The starting design is a 126-residue nanobody modelled against a nuclear receptor domain-containing protein from Hexapoda, which it meets mainly through its CDR3 loop.

Target sequence: MDIPCKVCGDRSSGKHYGIYSCDGCSGFFKRSIHRNRVYTCKAQGELKGRCPIDKTHRNQCRACRLTKCFQSAMNKDGEY

Starting nanobody: QVQLQESGGGLVQAGGSLRLSCAASERIFSSNDMGWFRQGPGKEREFAAAISWSGGDTYYADSVKGRFTISRDNDKNTVYLQMNSLKPDDTAVYYCAAGILYPGLGGHFIGVFAYWGQGTQVTVSS

The two are predicted to dock like this:
């Protein structure tokens, strides 16, 4: 039984940073927390801050992806 | 409706000082971390400084550390950027921003800023 990534719905590879997540989202979160980063949503209008985060769109907006990582309860102390 | 409004830009000689102000609506100011960004001629917008919602944490780009100081005045819903020892390379449009600072590992931060002002020009002549 496939457990979906809590962030994007792709197939999870297990628990990473405290939630079931795919390698893509866990790697993105790891890279985000190890350096100073500033992400800005470049969408306009009603999509600003609300970019879709699924398997096919997760790379379109790092700001919305990171926000969803934290909203899904990824935790910097949950792995490593 | 204007939610963030910068002021205090202008022309200044190298070595001089300016203080930028950013007035925010109560709703934005009371629930967001605040930051300053700048965009020089022909360059991408870059981070300059940020201050947490509580005011207890501040962050600076290496290029401005020691010269710029960010602060906030909760009674006036205003964030300030005190810029000292200005150099021609500091010439830029300075943008106020509001959003969320997430803590990273090792004292790092990740900033996600949703609200932006229209910018104020700072020009530093030699």
């Amino acid at each position: 039984m496939d457990i979906p990534c809590k962030v994007c719905g792709d197939r999870s590879s297990g628990k990473h940073y405290g939630i079931y997540s795919c390698d893509g989202c866990s790697g993105f979160f790891k890279r985000s927390i190890h350096r100073n980063r500033v992400y800005t949503c470049k969408a306009q209008g009603e999509l600003k801050g609300r970019c879709p985060i699924d398997k096919t769109h997760r790379n379109q907006c790092r700001a919305c992806r990171l926000t969803k990582c934290f909203q899904s309860a990824m935790n910097k102390d949950g792995e490593y | 409706q204007v939610q963030l409004q910068e002021s205090g830009g202008g022309l200044v000689q190298a070595g001089g000082s300016l203080r930028l102000s950013c007035a925010a609506s109560e709703r934005i100011f009371s629930s967001n971390d605040m930051g300053w960004f700048r965009q020089g001629p022909g360059k991408e917008r870059e981070f300059a400084a940020a201050i947490s919602w509580s005011g207890g944490d501040t962050y600076y780009a290496d290029s401005v550390k020691g010269r710029f100081t960010i602060s906030r005045d909760n009674d006036k819903n205003t964030v300030y950027l005190q810029m000292n020892s200005l150099k021609p390379d500091d010439t830029a449009v300075y943008y106020c921003a509001a959003g969320i600072l997430y803590p990273g590992l090792g004292g790092h931060f990740i900033g996600v800023f949703a609200y932006w002002g229209q910018g104020t020009q700072v020009t530093v002549s030699s």

Residues are numbered sequentially along each chain, without an antibody scheme. Binder Phe109 and Gly111 pair like a β-strand with the backbone of target Arg37 and Tyr39, while binder Tyr102, Leu105, Ile110 and Val112 rest on the neighbouring helices. Framework residues Phe37 and Trp116 cover target Val38 and Thr40, respectively. All structures and outcomes here come from computed complexes and their scoring, not from measurement. Each candidate is built on the baseline, the best design so far.

The first candidate combines Gly104Ala and Phe109Ser. Gly104 grazes target Ile33 and Lys76, while Phe109 lies against target Asn36. It ranks far worse and has no reliable pose. Losing the aromatic ring or the flexible glycine could be responsible.

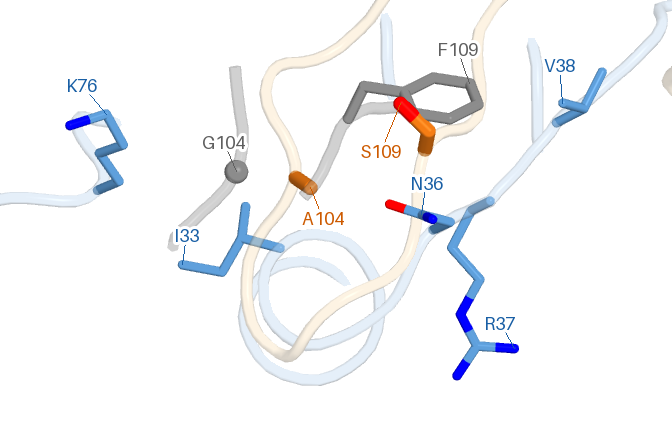
Phe109Ser and Gly104Ala overlaid on the baseline pose near target Ile33, Asn36 and Lys76, with old side chains gray, new ones orange and target residues blue. Here and below, any dashes link polar atoms that lie close in one sampled model; some don't hold up in repeat predictions, and the text doesn't count them.

His108Tyr and Phe109Tyr alter two neighbours of target Asn36; the histidine hydrogen-bonds to it and to the backbone of target His34. The predicted effect is negative. The complex is too uncertain for its contacts to explain why.

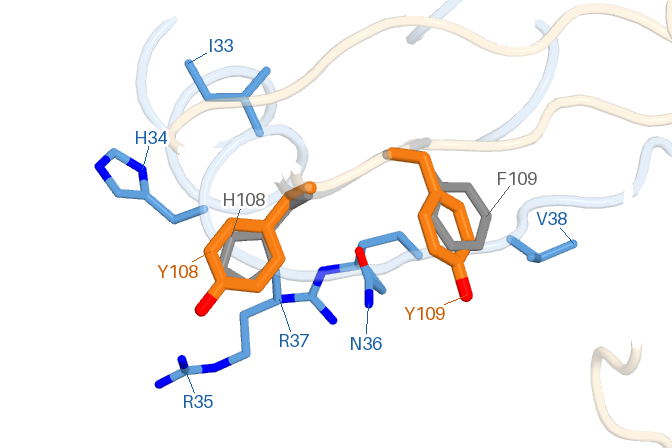
His108Tyr and Phe109Tyr beside target His34, Arg35 and Asn36.

Gly104Gln, Gly107Leu and Gly111Val replace three glycines, which respectively skim the target, make no lasting contact and pair with its strand. The candidate is far inferior by the score and cannot be placed confidently. The loop may need the backbone freedom of at least one of these glycines.

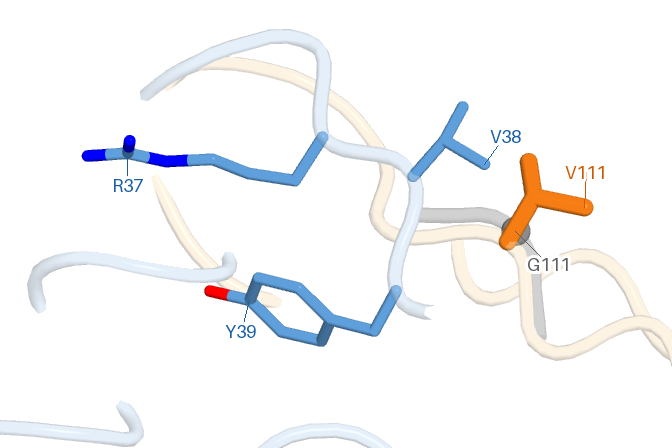
Gly111Val overlaid on the baseline pose beside target Arg37, Val38 and Tyr39.

Leu105Tyr changes a residue touching target Ile33, His34 and Lys76, and comes with Gly111Ser in the paired segment. This candidate ranks worse. Tyr105 adds a hydrogen bond to the backbone of target Lys76 and Ser111 reaches target Val38, but binder Pro103, Phe109 and Phe113 lose packing contacts. Those losses may outweigh the gains.

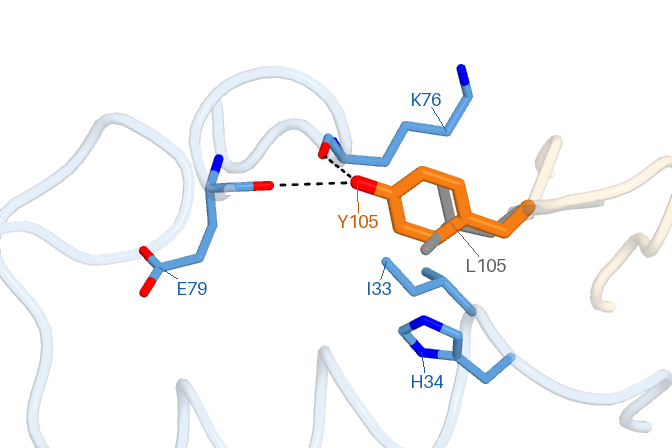
Leu105Tyr among target Ile33, His34 and Lys76.

His108Arg, Phe109Tyr and Gly111Leu alter the stretch that runs along target His34 to Tyr39. The predicted effect is positive, and all three enter the baseline. Arg108 keeps the bond to the target His34 backbone but loses the one to Asn36, while Tyr109 preserves the phenylalanine's contacts. Leu111 retains the pairing and adds packing against target Val38, and binder Phe113 gains a backbone bond with target Cys41. A longer pairing with more hydrophobic cover plausibly helps, although no single substitution can be credited.

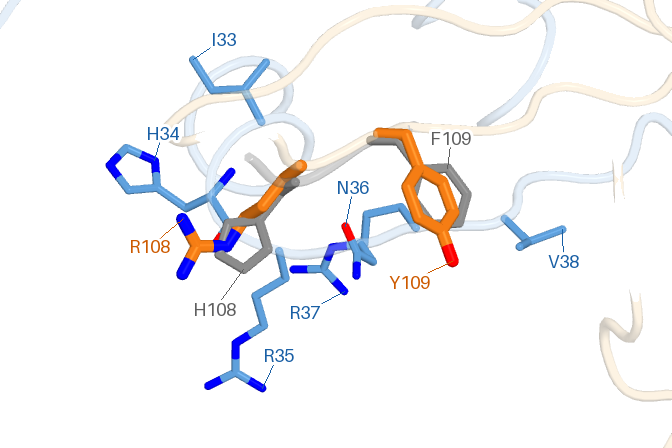
His108Arg and Phe109Tyr along target His34 to Val38.

Next come Val112Ile, Phe113Tyr and Ala114Glu. Val112 touches target Ala63, Phe113 pairs with target Tyr39 and Cys41, and Ala114 brushes target Cys41, Lys48 and Gly49. The candidate ranks far worse. Ile112 reaches target Leu66, and hydrogen bonds form to target Thr40 and Lys48, but the Cys41 bond disappears. This suggests that the end of the pairing is disturbed.

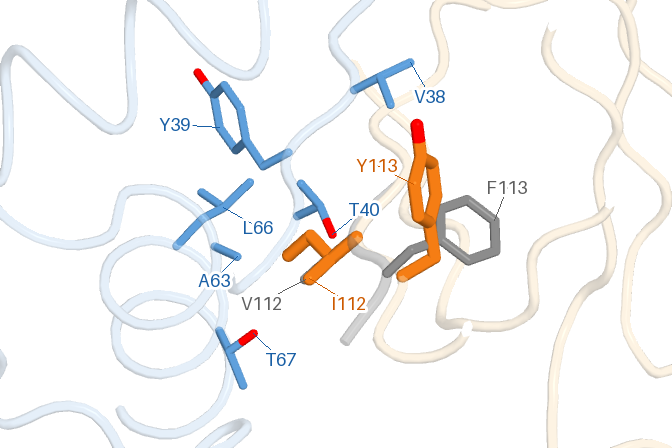
Phe113Tyr and Val112Ile near target Tyr39, Thr40, Ala63 and Leu66.

Ile28Lys changes a CDR1 residue with no stable contact, and Ile110Leu changes one nestled among target Ser32, Ile33, Arg37, Tyr39 and Leu66. The pair is superior by the score and is carried forward. Leu110 trades target Tyr39 for Phe70, binder Tyr102 gains target Thr67, and Lys28 still makes no stable contact. Leucine's branching may suit this largely hydrophobic pocket better, though its effect is not isolated.

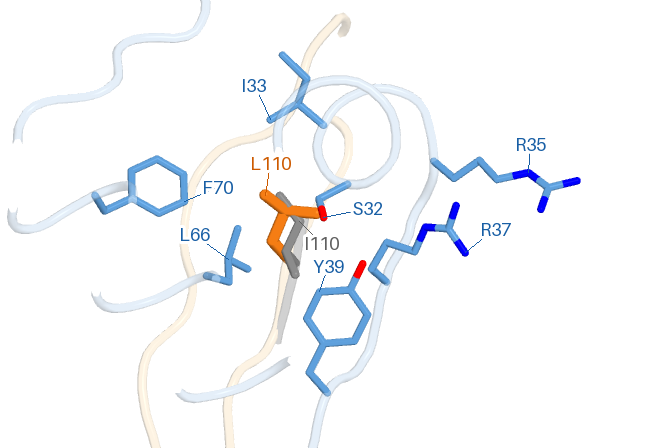
Ile110Leu among target Ile33, Tyr39, Leu66 and Phe70.

Arg108Gly removes a side chain lying along target His34, Arg35 and Asn36, while Tyr109Phe removes a hydroxyl from the ring beside Asn36. The predicted effect is strongly negative, with no dependable pose. Because Phe109 is accommodated in the starting design, the glycine is the likelier cause.

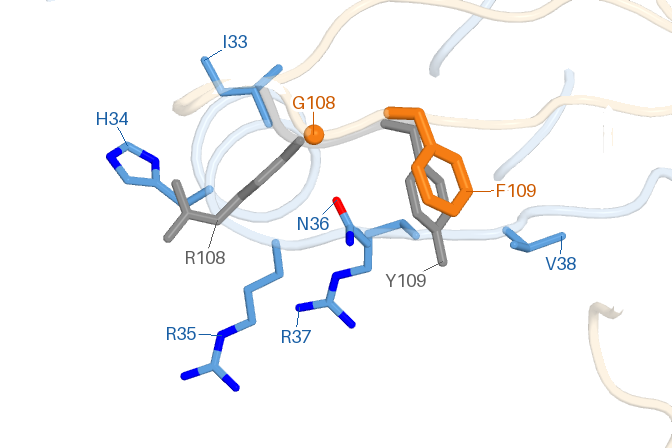
Tyr109Phe and Arg108Gly beside target His34, Arg35 and Asn36.

Tyr102Met, Tyr109Leu and Leu110Tyr replace the ring on target Thr67 and Phe70, the ring on target Asn36, and the pocket leucine. This combination ranks far worse, and its placement is uncertain. Tyrosine may be too bulky for the pocket, and losing both rings could add to the cost.

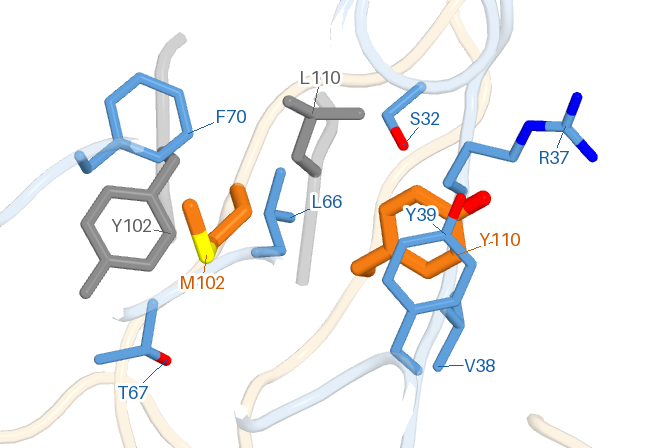
Leu110Tyr and Tyr102Met overlaid on the baseline pose near target Leu66, Thr67 and Phe70.

Leu105Tyr, at the contact with target Ile33, His34 and Lys76, now accompanies Val112His, whose valine touches target Ala63 and Leu66. By the score the candidate is far inferior, and no reliable complex emerges. A larger, polar histidine probably suits that small nonpolar patch poorly, though Tyr105 may contribute.

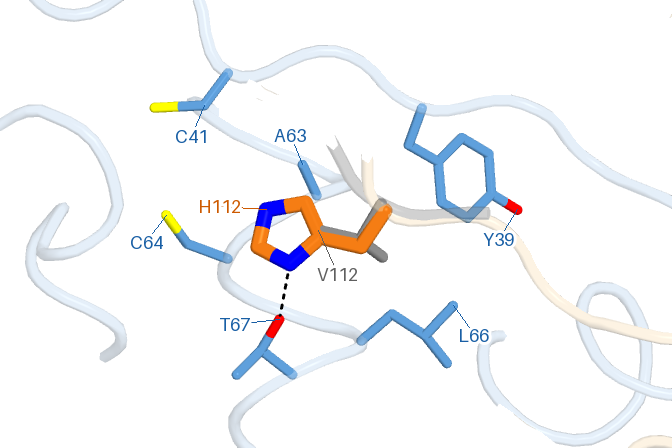
Val112His near target Tyr39, Ala63 and Leu66.

Arg108Gly, beside target His34 to Asn36, is combined with Leu111Pro, whose leucine covers target Val38 and pairs with Arg37 and Tyr39. The result ranks far worse, without a trustworthy pose. Proline lacks the amide hydrogen used in strand pairing, which could compound the loss of the arginine.

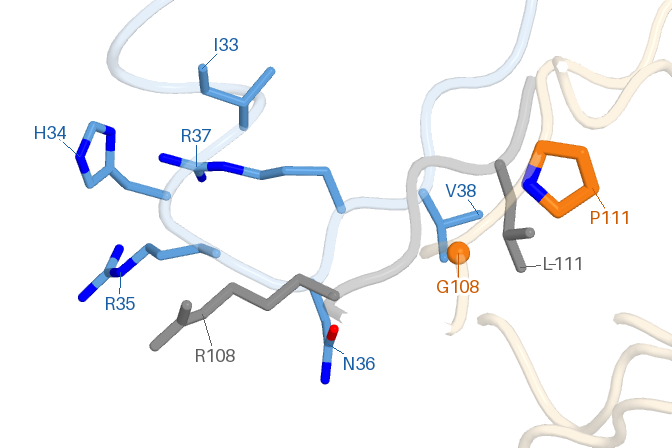
Arg108Gly and Leu111Pro overlaid on the baseline pose along target His34 to Val38.

Tyr102Phe, Gly104Lys and Leu110Ile change the ring on target Thr67 and Phe70, the glycine near target Ile33 and Lys76, and the pocket residue. The predicted effect is large and negative, and the pose is unresolved. Ile110 is accommodated in earlier baselines, so the missing hydroxyl or a lysine close to target Lys76 is more suspect.

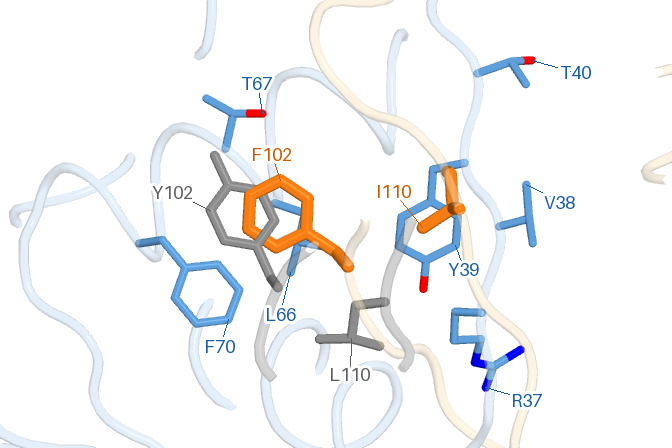
Leu110Ile and Tyr102Phe overlaid on the baseline pose near target Leu66, Thr67 and Phe70.

Pro103Ser and Phe113Gly replace a proline touching target Phe70 and Lys76 and a phenylalanine paired with target Tyr39 and Cys41. The candidate is far inferior by the score, with no settled placement. Both substitutions add flexibility, which may leave the loop less ready to pair.

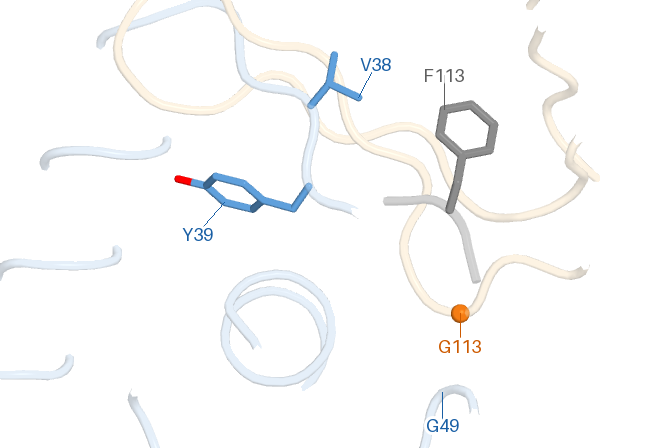
Phe113Gly overlaid on the baseline pose near target Val38, Tyr39 and Gly49.

Asp33Pro and Gly99Thr alter binder residues without lasting target contacts, and Pro103Val alters the contact with target Phe70 and Lys76. Together they rank far worse. Val103 keeps only Phe70, binder Tyr102 loses target Thr67 and Phe70, and binder Leu105 loses its backbone bond to target Ile33. Pro33 and Thr99 remain outside the interface but may reshape the loop indirectly.

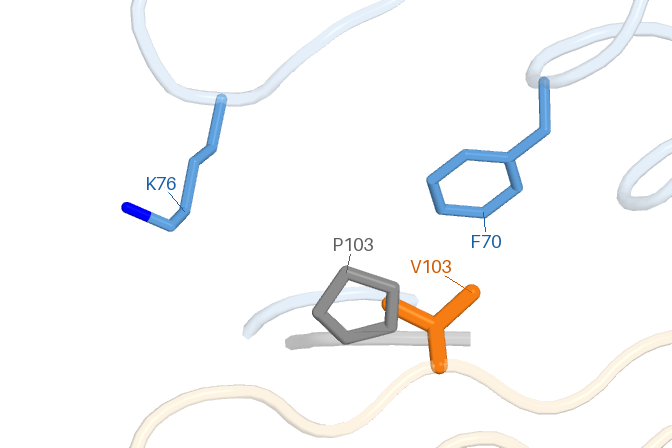
Pro103Val beside target Phe70 and Lys76.

Leu105Glu, Leu110Asp and Val112Met replace the leucine on target Ile33, His34 and Lys76, the pocket leucine, and the valine on target Ala63 and Leu66. The predicted effect is strongly negative, and the nanobody has no dependable position. Burying a charged aspartate among target Ile33, Leu66 and Phe70 is probably costly, though the other substitutions may contribute.

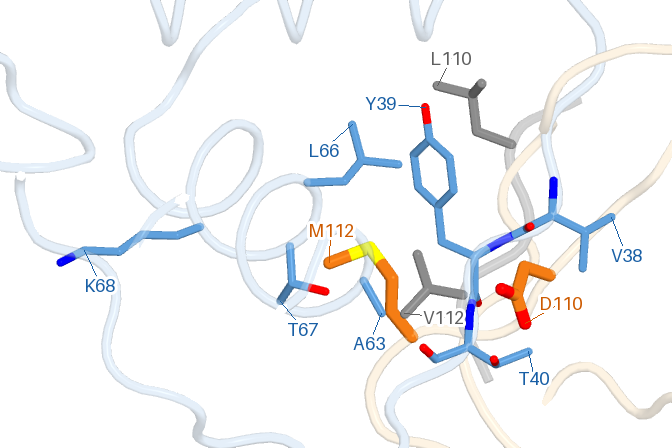
Leu110Asp and Val112Met overlaid on the baseline pose near target Tyr39, Ala63 and Leu66.

Trp53Arg, at a CDR2 position with no stable contact, is paired with Pro103Val, whose proline touches target Phe70 and Lys76. This candidate ranks better and becomes the baseline. Arg53 makes no stable contact either, and Val103 only grazes the two target residues, so these contacts do not explain the gain. The result does suggest that Asp33Pro or Gly99Thr drives the loss in the earlier candidate carrying Pro103Val.

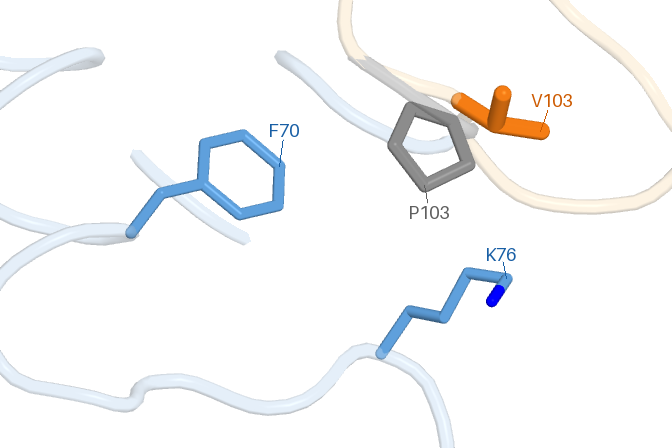
Pro103Val next to target Phe70 and Lys76.

This baseline is the best design overall, carrying Ile28Lys, Trp53Arg, Pro103Val, His108Arg, Phe109Tyr, Ile110Leu and Gly111Leu. It ranks far better than the starting design, and its interface is predicted with confidence.

Final nanobody: QVQLQESGGGLVQAGGSLRLSCAASERKFSSNDMGWFRQGPGKEREFAAAISRSGGDTYYADSVKGRFTISRDNDKNTVYLQMNSLKPDDTAVYYCAAGILYVGLGGRYLLVFAYWGQGTQVTVSS

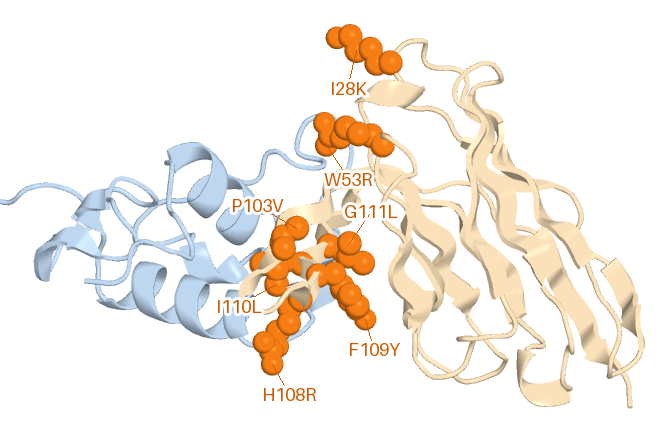
The whole final complex, with the target pale blue, the binder pale orange and the side chains that differ from the start as orange spheres.

Against this target, the predictions favor a CDR3 whose residues 109 to 113 pair with the backbone of target Arg37 to Cys41, with framework aromatics covering target Val38 and Thr40. Along that strand they favor aromatic Tyr109 by target Asn36, aliphatic Leu110 in the pocket of target Ile33, Leu66 and Phe70, hydrophobic Leu111 and Phe113 over target Val38, and compact Val112 on target Ala63 and Leu66. Earlier in the loop, they favor Tyr102 on target Thr67 and Phe70, Leu105 on target Ile33, and a long hydrogen-bond donor, Arg108, reaching the backbone of target His34.

They disfavor replacing binder Gly104, placing glycine at 108 or 113, interrupting the strand with proline, and putting charged or bulky side chains at 105, 110 or 112. Every candidate changes several residues at once, so each of these preferences remains an inference.